# Side-chain changes in a minibinder against 5-hydroxyisourate hydrolase

This site on bacterial 5-hydroxyisourate hydrolase mixes leucines and aromatic rings with histidines, arginines and small polar residues. A binder must cover the nonpolar surface while leaving the polar groups with hydrogen-bond partners. All structures and binding outcomes here are computed, not measured.

Target sequence: MTTQTSVSTHILDTSTGRPAPGVPVTLSARGGGDWTVLGSSVTDADGRCRDLPPLPEGTGRVRLDFATEAYLTRDGAAPAFFPEVTVAFAVVPGEHYHVPLLLNPFGYSVYRGS

Starting binder, 63 residues: QSLAEFVVEQFQAIFRREGKTKKRREEIMEAFDGTVDFILEDGDATEEEVRNGKKAFRDFVSQ

A model of the two together, with the target as the first chain:
Amino acid sequence: MTTQTSVSTHILDTSTGRPAPGVPVTLSARGGGDWTVLGSSVTDADGRCRDLPPLPEGTGRVRLDFATEAYLTRDGAAPAFFPEVTVAFAVVPGEHYHVPLLLNPFGYSVYRGS
Amino acid sequence: QSLAEFVVEQFQAIFRREGKTKKRREEIMEAFDGTVDFILEDGDATEEEVRNGKKAFRDFVSQ
């Protein structure tokens, strides 16, 4: 293992100002023109995924898929306008990419964190 | 533009659009505070940026 690139995420519900627990998150890498699922996780009580796998050597593009429907429709809330959120981004070897999601029923923001 | 400044702008827009009742205004202010605290705890904003953002949003709301 000469290089290791890794990805983490953290979800905040901006309609409440609190973390979004229980959201399934899938990490995929692009290779050979297709996306390959590397693994998945579920956000914990702090809204974090702690066990996303490291990226294969040579990976230059990744995708996070947030399965947001169950969270956004909890407690009988209105139907989810964003039942899923998909974010693809570029990576270089040997760096960590923290990519939080700020989520509410009618909008979201994604950015590269620290 | 810092992430804290971005959050302030987003919440100003929400406040203009939805801040019609006292209850809704209070909910938006609480959500704003939680959001800036989140980016502080995550290391994506400094304490100074968060203080400035909170002041800017409170000043906006009081107009």
């Amino acid at each position: 293992m000469t290089t290791q690139t890794s990805v983490s995420t953290h979800i905040l519900d901006t309609s409440t100002g609190r973390p979004a627990p229980g959201v399934p998150v899938t990490l995929s890498a692009r290779g050979g023109g297709d996306w390959t699922v590397l693994g998945s996780s579920v956000t914990d009580a702090d809204g974090r995924c702690r066990d996303l796998p490291p990226l294969p050597e040579g990976t230059g593009r990744v995708r996070l898929d947030f399965a947001t429907e169950a969270y956004l429709t909890r407690d009988g809330a209105a139907p989810a306008f964003f039942p899923e959120v998909t974010v693809a981004f570029a990576v270089v070897p040997g760096e960590h990419y923290h990519v939080p999601l700020l989520l509410n029923p009618f909008g979201y923001s994604v950015y590269r964190g620290s | 533009q810092s992430l804290a400044e971005f959050v302030v702008e987003q919440f100003q827009a929400i406040f203009r659009r939805e801040g019609k009742t006292k209850k809704r205004r209070e909910e938006i202010m609480e959500a704003f505070d939680g959001t800036v605290d989140f980016i502080l705890e995550d290391g994506d904003a400094t304490e100074e940026e968060v203080r400035n953002g909170k002041k800017a949003f409170r000043d906006f709301v009081s107009q």

Initially, Leu3 and Phe6 of the binder's first helix rest on target Tyr111 and Ser109. From the second helix, Thr35 and Phe38 cover target Leu12, while Asp42 engages target His10, His98 and Arg48. Binder Asp44, in the following loop, hydrogen-bonds to target Ser114.

## The middle of the second helix

As far as predicted binding goes, asparagine in place of binder Gly34 is detrimental. Glycine only grazes target Leu12 and Gly17, whereas asparagine hydrogen-bonds to the Gly17 backbone. However, binder Phe38 and Asp42 lose packing against target Ile11 and His10, respectively, which may outweigh the gain.

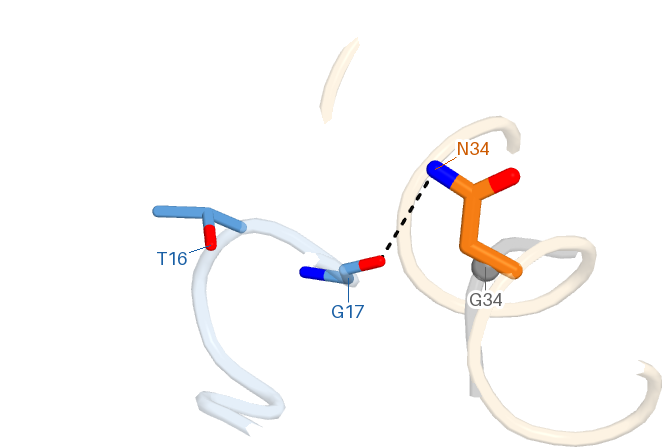
Asparagine (orange) in place of binder Gly34 (gray), with target Thr16 and Gly17 (blue). Here and below, any dashes link polar atoms that lie close in one sampled model; the text goes by what most predictions agree on, which may be fewer bonds.

Carrying leucine in place of Val36, the binder is predicted to bind better than the starting design, and this mutant becomes the current lead. Neither residue has a steady target contact, so the benefit may be indirect, perhaps through leucine's greater helix propensity.

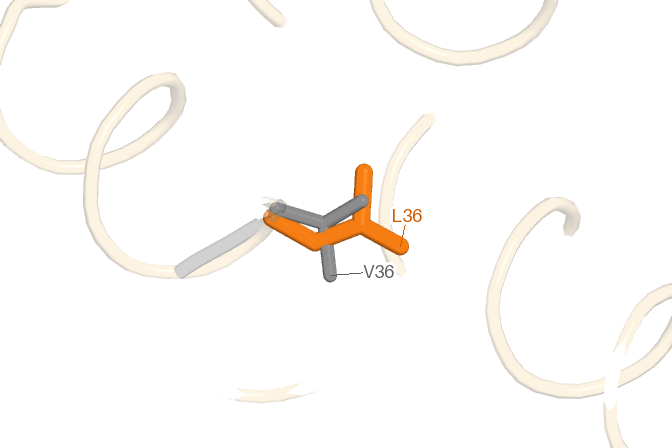
Leucine in place of binder Val36, with no target residue close enough to draw.

## Around target Tyr111, His10 and Gly17

Consider methionine in place of both Leu3 and Ile39 of the binder. Relative to the current lead, modelled affinity is sharply lowered. Position 3 still lies against target Tyr111 and position 39 still skims it, so the contacts do not explain the drop.

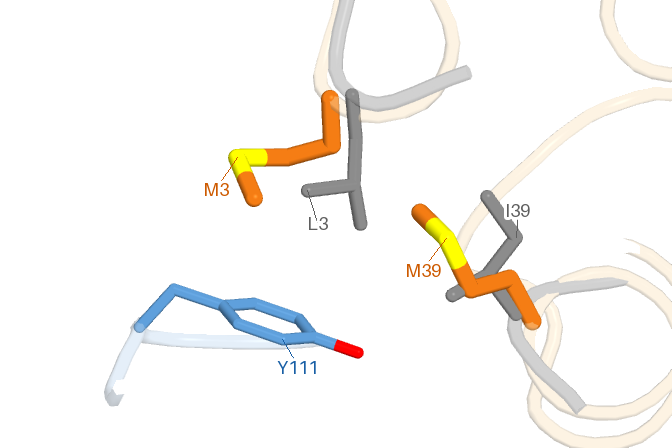
Methionines in place of binder Leu3 and Ile39, with target Tyr111.

Our model estimates that phenylalanine, methionine and lysine in place of binder Glu30, Phe38 and Glu41 greatly diminish binding. In the current lead, Glu30 forms a salt bridge with target Arg18, and Phe38 covers a patch including target His10, Leu12 and Leu102. The mutant cannot be placed reliably on the target, and no single change can be blamed.

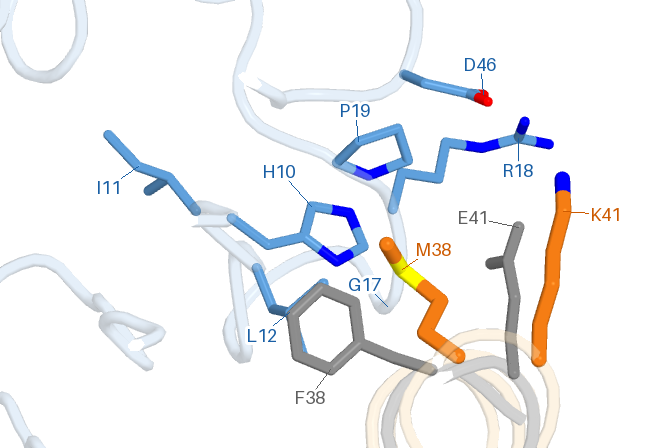
Methionine and lysine in place of binder Phe38 and Glu41, with target residues including His10, Leu12 and Arg18.

The binder with glutamine in place of both Phe6 and Asp42, and tyrosine in place of Asp44, is a far weaker predicted hit than the current lead. It too lacks a dependable bound arrangement. Losing the aspartates' polar bonds to target His10, Arg48, His98 and Ser114 is a plausible cause.

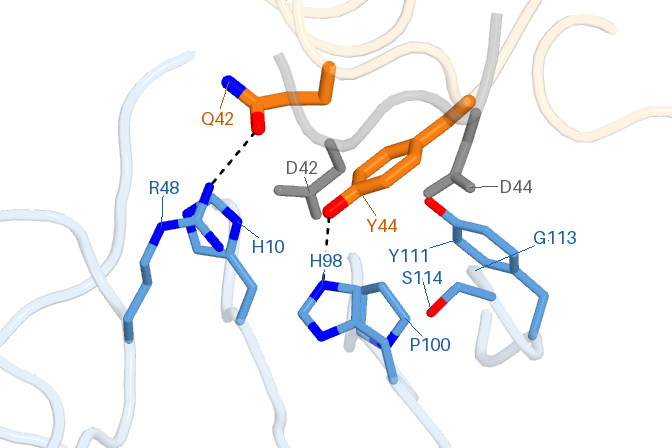
Glutamine and tyrosine in place of binder Asp42 and Asp44, with target residues including Arg48, His98 and Ser114.

With asparagine, serine and alanine in place of binder Phe6, Phe11 and Gly34, computed binding comes out weaker than for the current lead. Alanine meets target Gly17, but serine gives up Phe11's contact with target Thr14, and the salt bridge to target Arg18 disappears. New hydrogen bonds from binder Gln10 to target Asn104 and Ser109 apparently do not compensate.

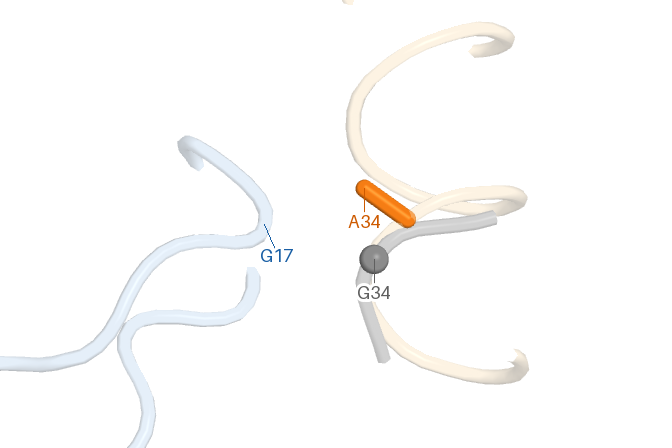
Alanine in place of binder Gly34, with target Gly17.

## Target Leu12, Thr14 and the histidines

For predicted binding, the combination of glutamine, tryptophan and isoleucine in place of binder Ile14, Phe32 and Thr35 is beneficial, and this mutant becomes the current lead. Positions 14 and 32 previously had no steady partner. Now Gln14 hydrogen-bonds to target Thr14 and Asn104, and the larger Trp32 reaches target Thr14 and Leu102. Ile35 keeps threonine's contact with target Leu12 and adds Thr14 and Gly17. Any of these changes could contribute.

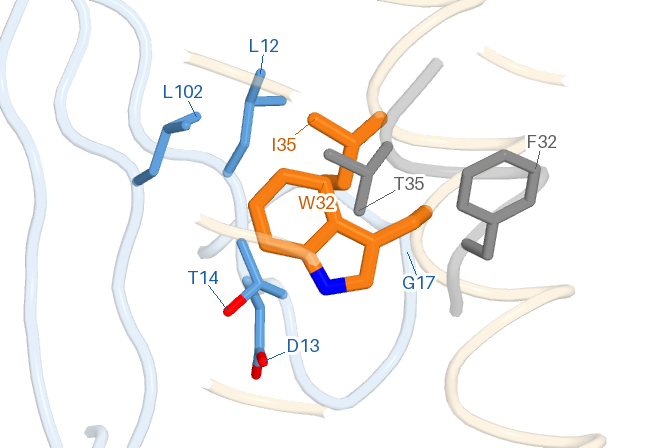
Tryptophan and isoleucine in place of binder Phe32 and Thr35, with target residues including Leu12, Thr14 and Leu102.

Carrying asparagine in place of Gly34 and tyrosine in place of Phe38, the binder is expected to bind better than the current lead, and both changes are kept. Asn34 sits more fully against target Gly17, while the ring at 38 retains target His10, Leu12 and Pro19 but leaves Arg18. Asparagine alone was unfavorable earlier, so either tyrosine supplies the gain or the altered surroundings now suit asparagine.

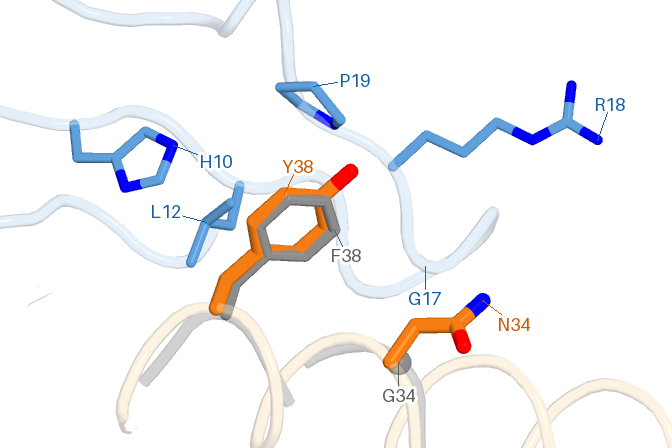
Asparagine and tyrosine in place of binder Gly34 and Phe38, with target residues including His10, Gly17 and Pro19.

Consider alanine in place of binder Trp32 and glutamate in place of Asp42. Predicted affinity falls far below that of the current lead. Alanine no longer reaches target Thr14 or Leu102. Glutamate keeps the salt bridge to target Arg48 but loses the hydrogen bonds to His10 and His98, suggesting that these depend on aspartate's shorter length.

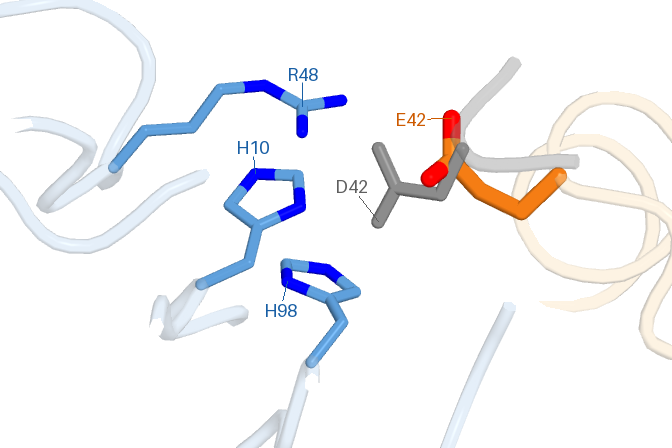
Glutamate in place of binder Asp42, with target His10, Arg48 and His98.

## The first helix and the interface rim

The model estimates that phenylalanine, leucine and tyrosine in place of binder Leu3, Glu18 and Trp32 diminish binding relative to the current lead. Position 3 stays on target Tyr111, and Leu18 settles onto target Phe106. Tyrosine, though aromatic, keeps none of tryptophan's contacts, and binder Gln14 loses part of its hold on target Thr14, which may explain the decline.

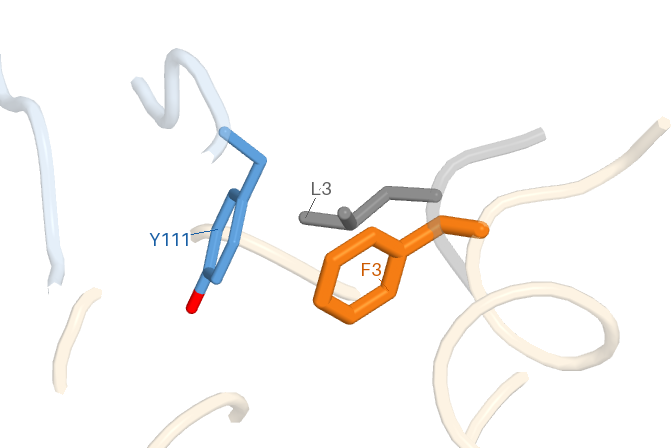
Phenylalanine in place of binder Leu3, with target Tyr111.

The binder with isoleucine in place of Leu3 and lysine in place of Gln12 is a stronger predicted hit and becomes the current lead. Isoleucine, branched nearer the backbone, keeps target Tyr111 and adds Gly113. Position 12 has no steady target contact either way, although an indirect contribution remains possible.

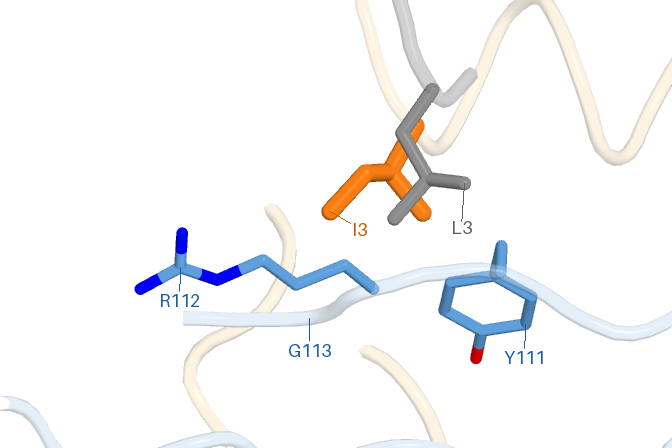
Isoleucine in place of binder Leu3, with target Tyr111, Arg112 and Gly113.

With leucine in place of binder Asp33 and glutamate in place of Asn52, computed binding is about equal to that of the current lead, which is retained. Neither position engages the target before or after.

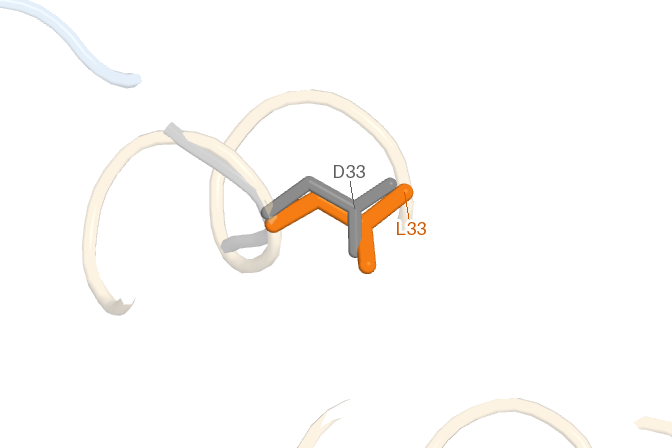
Leucine in place of binder Asp33, with no target residue close enough to draw.

As far as modelled binding goes, leucine in place of binder Glu18, this time alone, is strongly detrimental. Both side chains contact target Phe106, but binder Phe6 and Gln10 lose interactions with target Ser109, and Gln14 loses its bond to the target Thr14 backbone. Leucine may shift how the first helix sits.

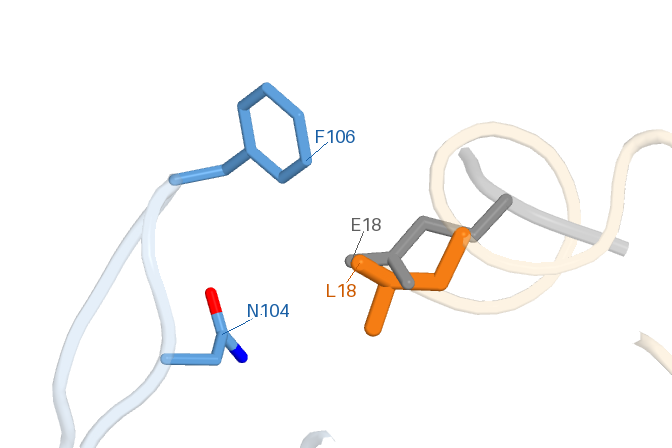
Leucine in place of binder Glu18, with target Asn104 and Phe106.

## Along the second helix and its loop

Carrying methionine, lysine and phenylalanine in place of Glu18, Arg24 and Tyr38, the binder is predicted to bind like the current lead, which stays unchanged. Methionine keeps target Phe106, phenylalanine matches tyrosine's contacts, and lysine drops a marginal contact with target Ser15. Unless effects cancel, neither the charge at 18 nor the hydroxyl at 38 seems essential.

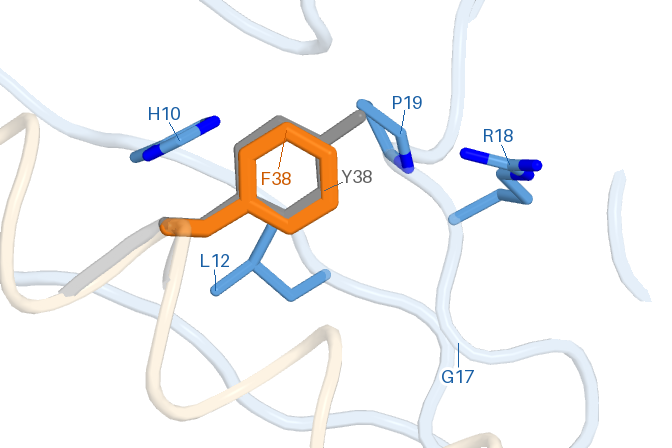
Phenylalanine in place of binder Tyr38, with target residues including His10, Leu12 and Pro19.

Consider alanine in place of binder Arg24. Relative to the current lead, predicted affinity is lowered. The faint contact with target Ser15 disappears, but it also did with lysine, so side-chain length or positive charge may matter more.

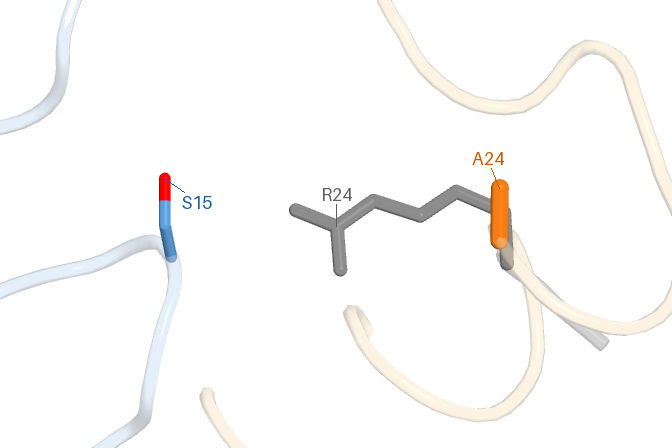
Alanine in place of binder Arg24, with target Ser15.

Our model estimates that glutamine in place of binder Ile35 and threonine in place of Asp44 greatly diminish binding, and no credible complex emerges. In the current lead, Ile35 covers target Leu12, Thr14 and Gly17, and Asp44 bonds to the target Ser114 backbone. Disrupting either could be responsible.

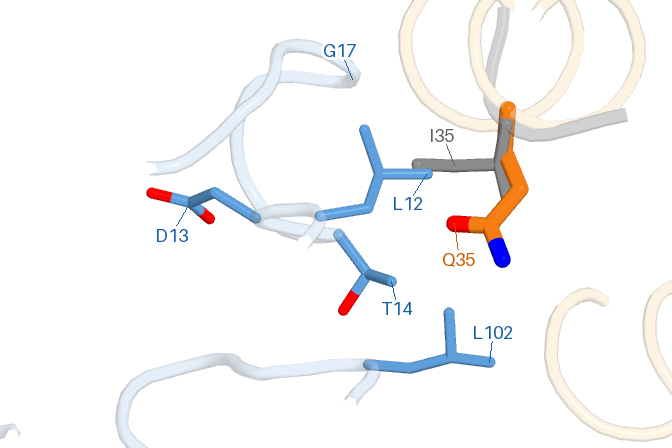
Glutamine in place of binder Ile35, with target residues including Leu12, Thr14 and Gly17.

## The whole interface

The best design carries forward Ile3, Lys12, Gln14, Trp32, Asn34, Ile35, Leu36 and Tyr38. It is predicted to bind far better than the start, through a confidently modelled interface.

Final sequence: QSIAEFVVEQFKAQFRREGKTKKRREEIMEAWDNILDYILEDGDATEEEVRNGKKAFRDFVSQ

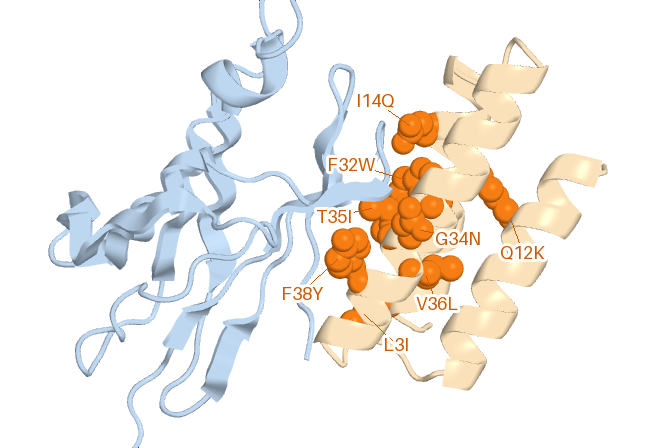
The final complex, with the target pale blue, the binder pale orange and side chains that differ from the start as orange spheres.

The predictions favor a second helix with tryptophan at 32 against target Thr14 and Leu102, isoleucine at 35 over target Leu12, and tyrosine or phenylalanine at 38 beside target His10 and Pro19. Around these, they favor precise polar partners: binder Gln14 for target Thr14 and Asn104, Asp42 for target His10, His98 and Arg48, and Asp44 for target Ser114. On the first helix, Ile3, Phe6 and Gln10 cover the stretch from target Ser109 to Gly113, and glutamate, or possibly methionine, at 18 meets target Phe106.

Isolated changes argue against leucine at binder position 18 and alanine at 24. Less directly, grouped changes argue against shrinking Trp32, making position 35 polar, or replacing Asp42 or Asp44. A new contact is best judged alongside those it displaces elsewhere in the predicted interface.